# A nanobody against bacterial riboflavin synthase, mutation by mutation

A glutamine in a helix of bacterial riboflavin synthase was the most distinctive residue of this site: it hydrogen-bonded to the starting nanobody's CDR2 loop while also serving as a packing surface. All structures and binding outcomes described here were computed predictions, and none was measured.

Target sequence: MFTGIIEEMGIVKRIVPLNEAIDLTVQCQQTRQGMKLGDSVAVDGVCLTVTSLDTDSFTALVSAETLRKTTLGERKVGDRVNLEAPVTLATKLSGHLVQGHVDGTATVERVVPEGESQMWYFRLSSDLVRYLVPKGSVAVDGISLTVVDVWNEGFSVAIIPKTLALTTLQFRKVGDRVNIETDIIGKYVYHYMNADKSAGLAS

Starting nanobody: QVQLVESGGGLVRTGGSLRLSCAASGSSVTFLLTKWYRQAPGLQREWIATIYLSGSVVYASSVEGRFTGSRENEETVYLYLNNLEPEDTAVYYCEVLVLEDRRDYWGQGTQVTVSS

Structure prediction before any mutation:
């Protein structure tokens, strides 16, 4: 379980193919400290299990399904990735509840300056947009962001300079894909509101 | 002990150009986020540009198209001021978020004076 507050950008150090999966090795400083084998870690919002440790890096297995469903299949050595360690009893919930279970990807459609901040527009399938609401939360590459506007196949967020500087979003450009995890509260609300409709339609 | 030094200011005629620099001295540091501001006498400090670690730059509308920011390396950035007008006369400051300690530092400023 995570908060969507990025602790550090790591650097992809090594990618070793394992049949349809990979071993992904990530170099990092802050996130590596205190990490133990078997710990969870979010990498661009993807919850992975640590399988090996080195002085300044960790390795985790990325399954074939995860490679297909997320942007991790696009990573190459030298790429930066957003890192977050799991919540503890002392962790402040500054973002929202992020499971690290990526639902799919969106594409950066447009970035518009607004003073020092930027408005980012993402194209996202309607299957996932249904879980978004204005002023609600969404995790983008593991980053907890507040939704501004929502439409049939997209949404927008406002991003302040510090969020951009501390995360991999500064390296994204129009056309790039990002991982999306919709808020679990939105999934439950949608499911509940549609339960009666589904029962009637199933007649 | 991170110290930031702005330099490159001076007197220039309308239409002229200057290159400002913001550099760290002392320990090796990484400029995670660099903001350029300016302050003319009697006015509020105005944000004019932000330079990210990625090399991406965002500009205030008042200077877009005339000013260009860039990174020289991890601890030095530039701001190129082109087609200067008397209204650009100000003290120019950099503010840097340093990666290693996650703290913001300010330089002392460099004077830019544009004569008609």
């Amino acid at each position: 379980m995570f908060t969507g507050i990025i602790e550090e950008m790591g650097i992809v150090k090594r990618i070793v193919p394992l049949n349809e999966a990979i071993d992904l090795t990530v170099q990092c400083q802050q996130t590596r400290q205190g990490m133990k084998l078997g710990d969870s870690v979010a990498v661009d919002g993807v919850c992975l299990t640590v399988t090996s440790l080195d002085t300044d890096s960790f390795t985790a297995l990325v399954s074939a399904e995860t490679l297909r469903k997320t942007t991790l299949g696009e990573r190459k050595v030298g790429d930066r990735v957003n890192l977050e360690a799991p919540v503890t009893l002392a962790t402040k919930l500054s973002g929202h509840l992020v499971q690290g279970h990526v639902d799919g990807t969106a594409t950066v459609e447009r970035v518009v300056p607004e003073g020092e901040s930027q408005m980012w527009y993402f194209r996202l399938s309607s299957d996932l947009v249904r879980y978004l609401v204005p002023k609600g939360s969404v995790a983008v590459d593991g980053i907890s962001l507040t939704v501004v506007d929502v439409w049939n196949e997209g949404f927008s967020v406002a991003i302040i300079p510090k969020t951009l500087a501390l995360t991999t979003l500064q390296f994204r450009k129009v056309g790039d894909r990002v991982n999306i995890e919709t808020d679990i509260i939105g999934k439950y609300v949608y499911h509940y509101m549609n339960a009666d409709k589904s029962a009637g339609l199933a007649s | 002990q991170v110290q930031l030094v702005e330099s490159g200011g001076g007197l220039v005629r309308t239409g002229g150009s200057l290159r400002l620099s913001c550099a760290a001295s002392g320990s090796s540091v990484t400029f995670l986020l660099t903001k350029w501001y300016r302050q003319a006498p009697g006015l509020q400090r105005e944000w004019i540009a932000t330079i990210y670690l990625s090399g991406s730059v965002v500009y205030a509308s008042s200077v877009e198209g005339r000013f260009t920011g860039s990174r020289e390396n991890e601890e030095t950035v530039y701001l190129y001021l082109n087609n200067l007008e008397p209204e650009d006369t100000a003290v120019y400051y950099c503010e840097v978020l340093v990666l290693e300690d996650r703290r913001d530092y300010w330089g002392q400023g460099t004077q830019v004076t544009v004569s008609s």

Residues were numbered sequentially along each chain, without an antibody scheme. The glutamine, target Q170, met binder Y52, L53 and S54. Nearby, target P161, K162, L164, A165 and L166 formed a helical patch covered by binder L32, L33, Y52 and L97. Binder K35 and W47 lay against the target loop bearing E116, and binder R102 reached target E7 and Q30.

## R102->Y

Tyrosine at this CDR3 position was predicted to leave binding essentially unchanged. The arginine had hydrogen-bonded to target Q30 and the backbone of E7, whereas the ring rested on target L166. The new packing may have offset the lost polar contacts. The starting design remained the incumbent.

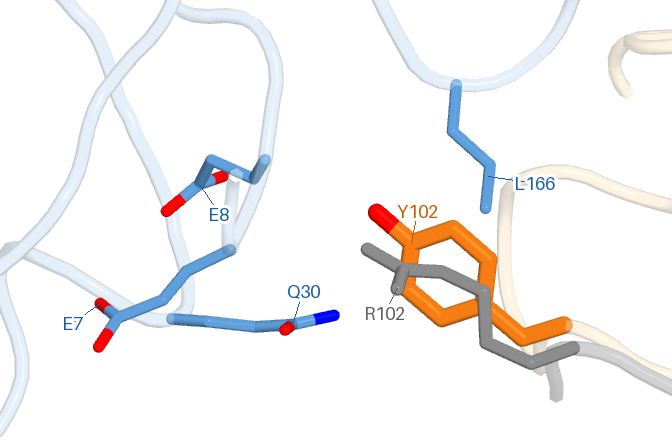
R102->Y, with the old side chain in gray, the new one in orange, and target E7, E8, Q30 and L166 in blue. Here and below, any dashes link polar atoms that lie close in one sampled model; a bond that most other predictions lack is treated as absent in the text.

## L32->F/Y52->N

This double mutant was predicted to bind far more weakly. In the incumbent, CDR1 residue L32 touched target A165 and L166, while Y52 lay across target P161, L164, A165 and Q170. The mutant could not be placed reliably, and the loss could not be apportioned between its mutations.

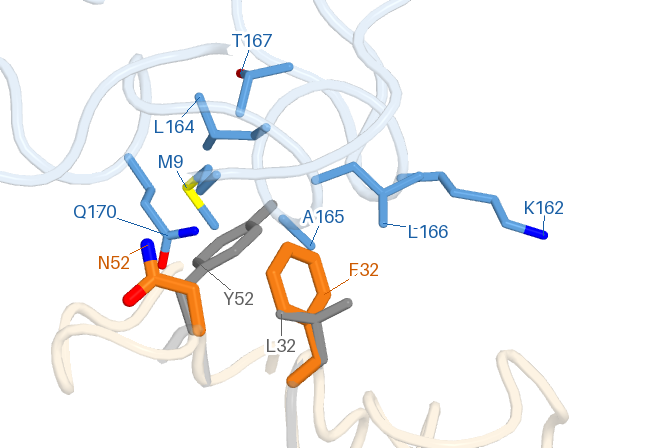
L32->F/Y52->N overlaid on the earlier pose, with target residues including L164, A165, L166 and Q170.

## Y52->S

Changing only Y52, to serine, was expected to reduce affinity sharply, and no dependable binding mode emerged. Serine retained a hydroxyl but was probably much too short to cover the target surface from P161 to Q170 as tyrosine had.

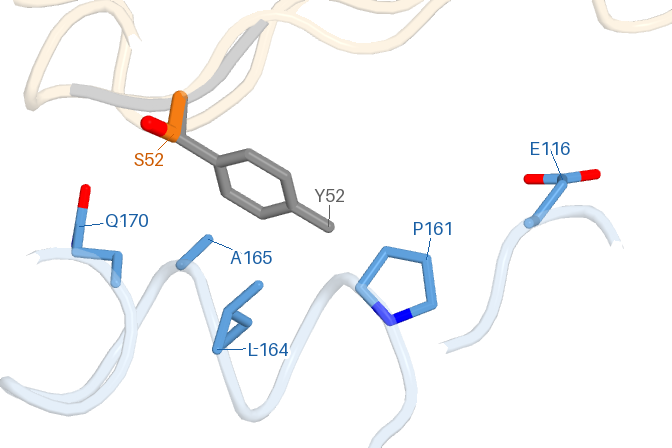
Y52->S superimposed on the earlier pose, beside target E116, P161, L164, A165 and Q170.

## Y52->M

Methionine in the same place was predicted to destabilize the complex severely, leaving its geometry uncertain. Although long and hydrophobic, a flexible chain apparently could not stand in for a flat phenol against target P161, L164 and A165.

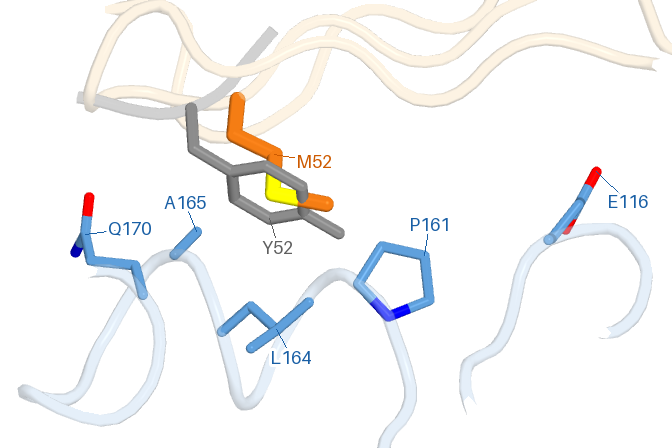
Y52->M near target E116, P161, L164, A165 and Q170.

## L53->F

Phenylalanine at the next CDR2 position was predicted to impair binding greatly. Binder L53 had hydrogen-bonded to target Q170 through its backbone, which phenylalanine could in principle also do, so that contact did not explain the result. The ring may have crowded the loop, but there was no trustworthy mutant complex to inspect.

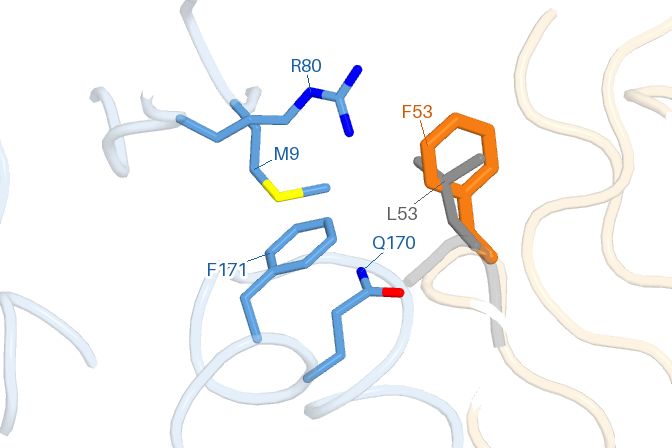
L53->F with target M9, R80, Q170 and F171.

## L33->Y

This CDR1 mutant was predicted to bind much more weakly. Leucine had sat against target P161 and A165, and with tyrosine the nanobody found no convincing orientation. That compact nonpolar surface plausibly left too little room for a rigid ring with a polar tip.

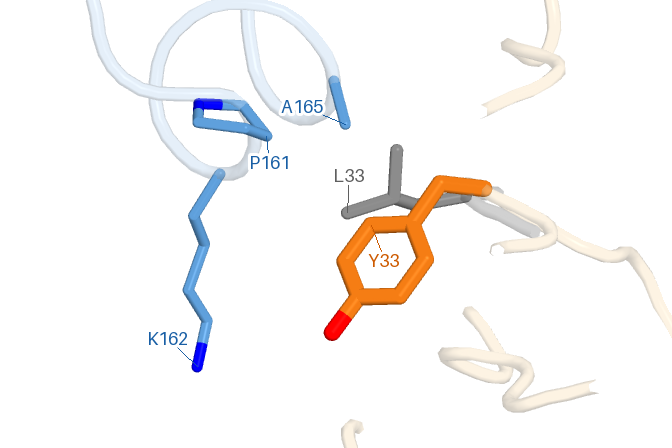
L33->Y laid over the earlier pose, next to target P161, K162 and A165.

## Y52->F

Removing just the hydroxyl of binder Y52 was expected to reduce affinity drastically. The ring that had covered the target helix remained, yet the complex could no longer be modelled with confidence. Together with the serine and methionine mutants, this suggested that both ring and hydroxyl mattered, although tyrosine's contacts included no hydrogen bond to explain why.

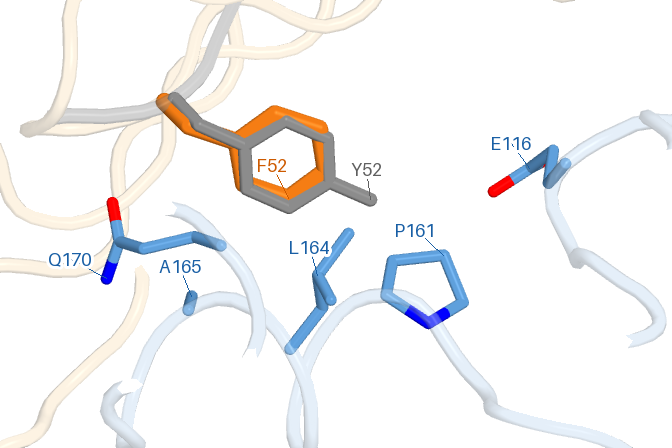
Y52->F among target E116, P161, L164, A165 and Q170.

## L33->N/S54->R

Together these mutations were predicted to destabilize the complex greatly, and its arrangement was unresolved. Asparagine put a polar amide where leucine had met target P161 and A165. Arginine replaced a small serine that had hydrogen-bonded to target Q170 and nestled against F171. Either change, or both, could have been responsible.

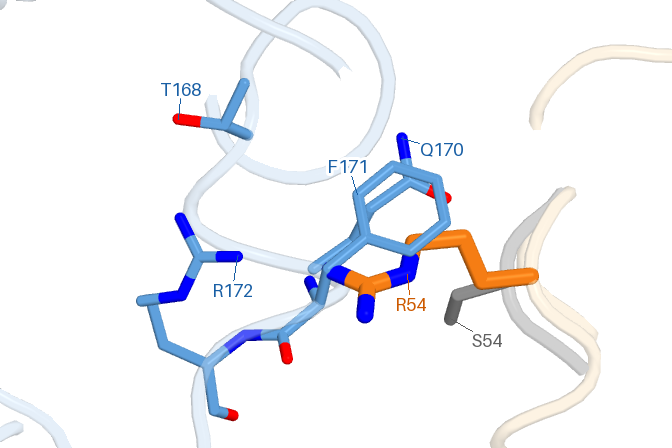
S54->R from the double mutant, overlaid on the earlier pose with target T168, Q170, F171 and R172.

## S54->F

Phenylalanine in place of binder S54 was predicted to impair binding severely. The ring lay against target R80 and F171, but the serine's hydrogen bonds to target Q170 disappeared, as did the backbone bond from binder L53. Binder R102 gained a hydrogen bond to the backbone of target I6, evidently poor compensation. The added bulk seemed to have pried CDR2 away from the glutamine.

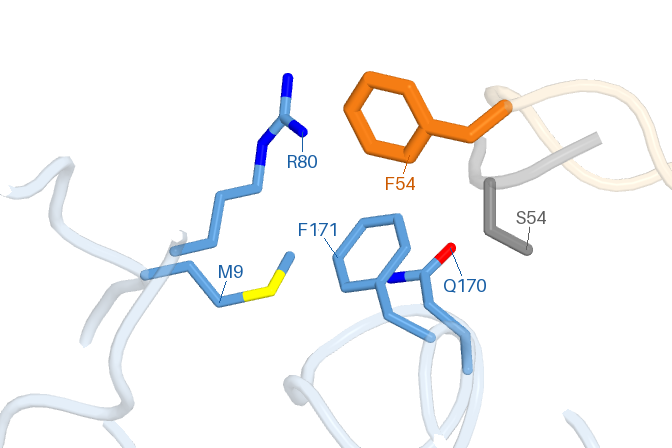
S54->F beside target M9, R80, Q170 and F171.

## L97->E

This CDR3 mutation was expected to reduce affinity by a wide margin. Leucine had leaned on target K162, and although glutamate could in principle pair with that lysine, no credible binding geometry resulted. The position may have needed nonpolar contact with the lysine's hydrocarbon stem, where burying a charge would be costly.

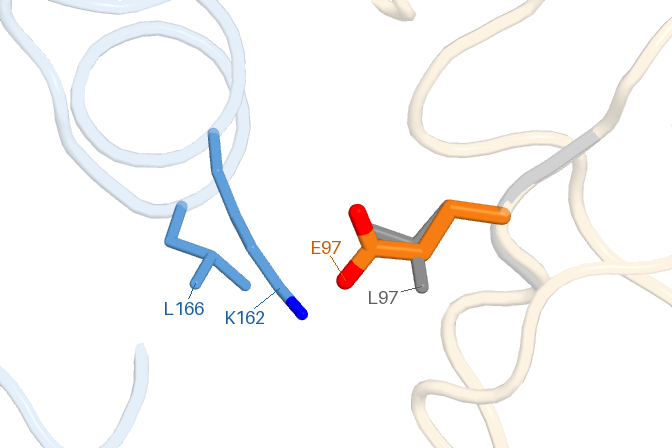
L97->E placed on the earlier pose, with target K162 and L166.

## S54->I

With isoleucine at position 54, the nanobody was predicted to bind far more weakly and had no well-defined placement. Isoleucine lacked a hydroxyl to offer the backbone of target Q170 and, like phenylalanine, probably overfilled the space beside target F171. The starting design was still the incumbent.

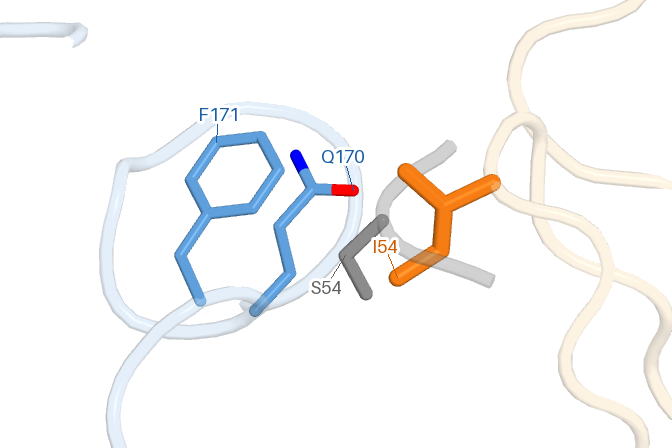
S54->I next to target Q170 and F171.

## S56->Q

Glutamine at this CDR2 position was predicted to improve binding. Serine had only grazed target Q170, whereas the longer amide hydrogen-bonded to target Q118 and the backbone of Q170. Its reach likely let it engage polar partners too distant for serine. This mutant became the incumbent.

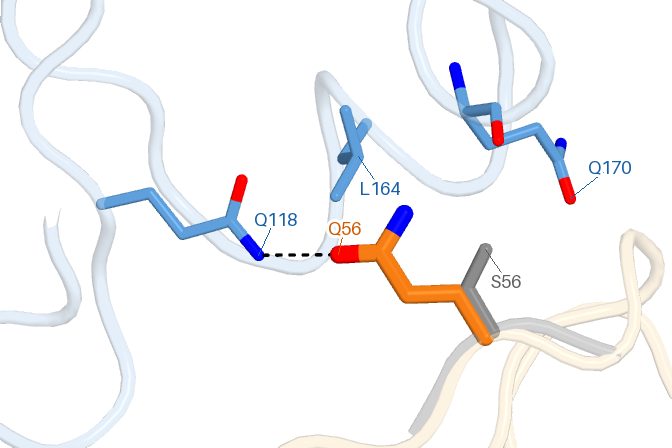
S56->Q with target Q118, L164 and Q170.

## V58->L/L99->E

Added to S56->Q, this pair was expected to enhance affinity. In CDR2, valine had merely brushed target P113, G115 and Q118, while leucine settled against P113, E116 and Q118. In CDR3, L99 had lacked a consistent partner, and glutamate formed a salt bridge with target R80. Fuller packing and charge pairing were both plausible contributors, but neither was tested alone. Both mutations were carried forward.

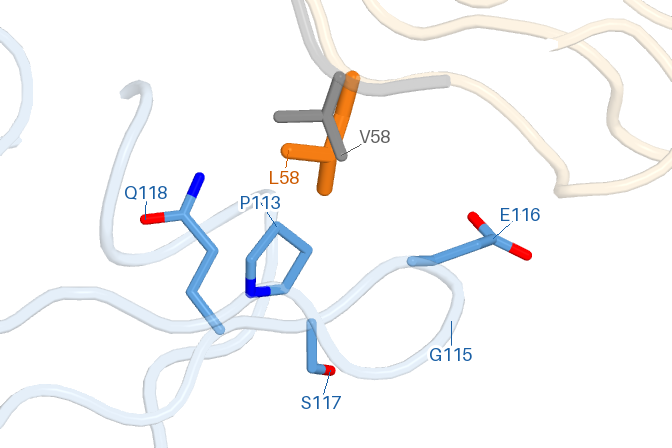
V58->L alongside target P113, G115, E116, S117 and Q118.

## L33->M

Methionine at position 33 was predicted to stabilize the complex further. It touched target P161 and A165 just as leucine had, and binder L58 lost its contact with target P113, so the contacts did not account for the gain. An unbranched, flexible chain may have fitted this surface better than leucine or tyrosine. The incumbent now included M33.

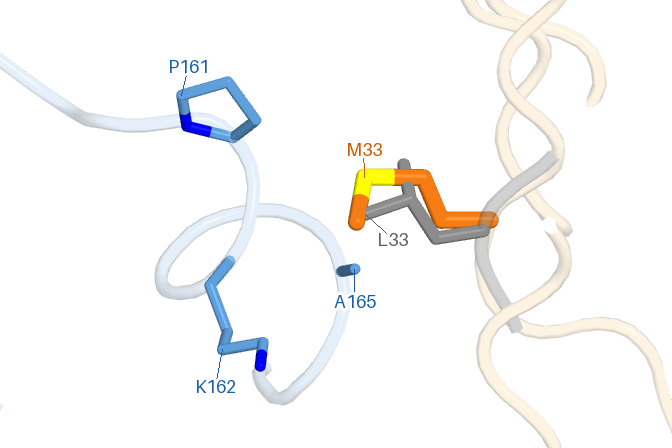
L33->M near target P161, K162 and A165.

## M33->I

Exchanging that methionine for isoleucine was predicted to impair binding, although target P161 and A165 remained its partners. Branching close to the backbone perhaps made the side chain less adaptable, implying that shape mattered here as well as hydrophobicity. Methionine was retained.

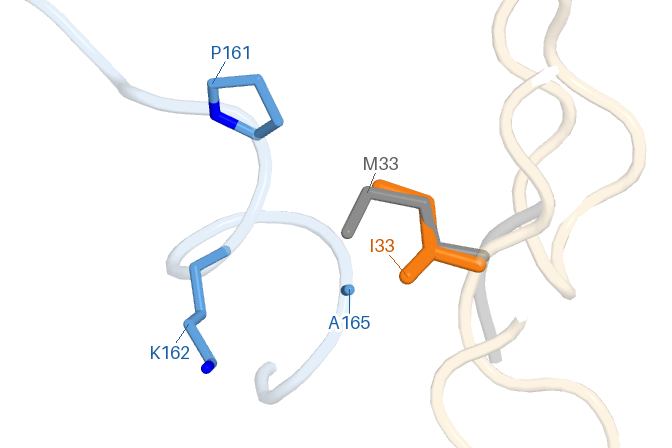
M33->I beside target P161, K162 and A165.

## K35->R

This CDR1 mutant was predicted to bind about as tightly as the incumbent. Arginine preserved the salt bridge with target E116 but gave up lysine's packing against target P161. Positive charge therefore seemed to be the relevant feature, though no neutral residue was tried. Lysine stayed.

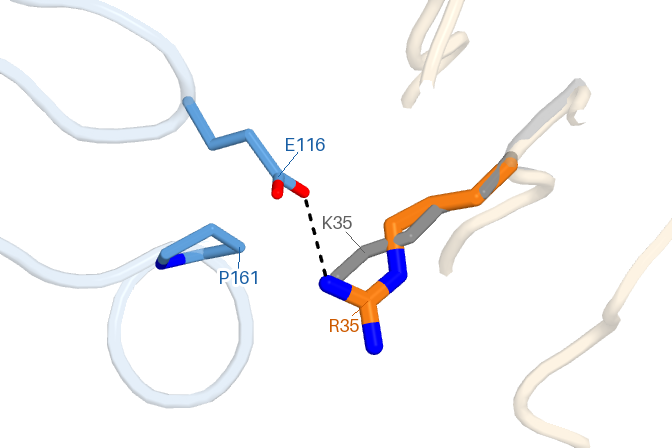
K35->R with target E116 and P161.

## Y52->R/S54->G

These CDR2 mutations were expected to reduce affinity steeply, and no reliable complex was obtained. Arginine put a charge where tyrosine had covered target P161, L164 and A165. Glycine removed the hydroxyl bonded to the backbone of target Q170 and may have loosened the loop. Their effects could not be separated, and neither was kept.

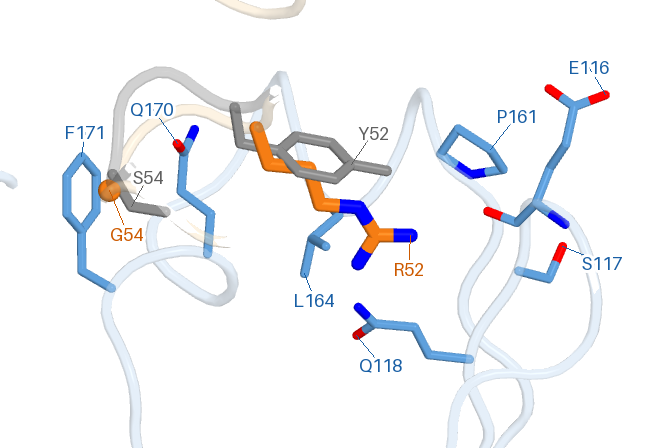
Y52->R/S54->G superimposed on the earlier pose, with target residues including E116, P161, L164, Q170 and F171.

## R102->L

Leucine at position 102 was predicted to have little effect on affinity. The incumbent's arginine hydrogen-bonded to the backbone of target E7, whereas leucine only skimmed target E7, Q30 and L166. As with tyrosine earlier, losing that bond cost little, which suggested a peripheral position. The incumbent was unchanged.

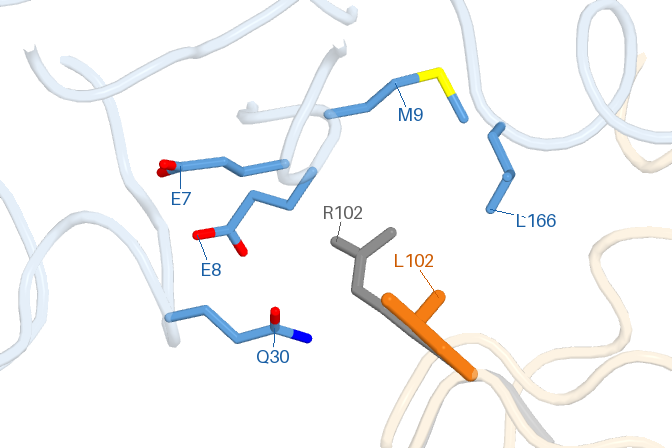
R102->L among target E7, E8, M9, Q30 and L166.

## L33->M/S56->Q/V58->L/L99->E

The best design overall carried these four mutations and was predicted to bind far more tightly than the starting nanobody, through a confidently modelled interface.

Final nanobody: QVQLVESGGGLVRTGGSLRLSCAASGSSVTFLMTKWYRQAPGLQREWIATIYLSGQVLYASSVEGRFTGSRENEETVYLYLNNLEPEDTAVYYCEVLVEEDRRDYWGQGTQVTVSS

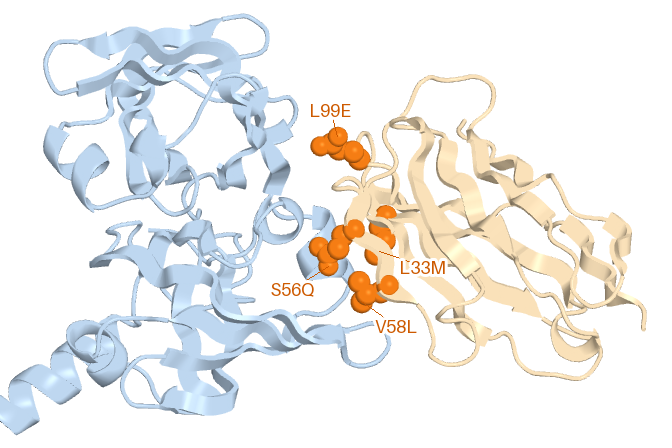
The final complex, with the target in pale blue, the binder in pale orange and the side chains that differ from the start as orange spheres.

## What the predictions favored

The predictions favored a CDR2 held closely against target Q170 and F171. Binder L53 and S54 supplied backbone hydrogen bonds, the small serine added its hydroxyl, and Y52 covered target P161, L164 and A165. Every mutant that altered these three binder positions was predicted to bind far more weakly, even the conservative Y52->F.

Beside this core, the preferred side chains were nonpolar: flexible methionine at binder position 33 against target P161 and A165, and leucine at 97 against target K162 and L166. Farther out, predicted gains came where contact had been marginal or absent. Binder Q56 offered a long amide to target Q118, the bond it still held in the final design. Binder L58 and E99, favored as a pair, added packing on target Q118 and a negative charge opposite R80.

A positive residue at binder position 35 suited target E116, while position 102 tolerated quite different side chains. Binder W47 rested on target G115 and E116, and binder D104 formed a salt bridge with target K162 in the final complex, but neither was varied. The predictions argued against replacing binder Y52, putting phenylalanine at 53, adding bulk at 54, using tyrosine or isoleucine at 33, or placing glutamate at 97 simply because a target lysine lay nearby.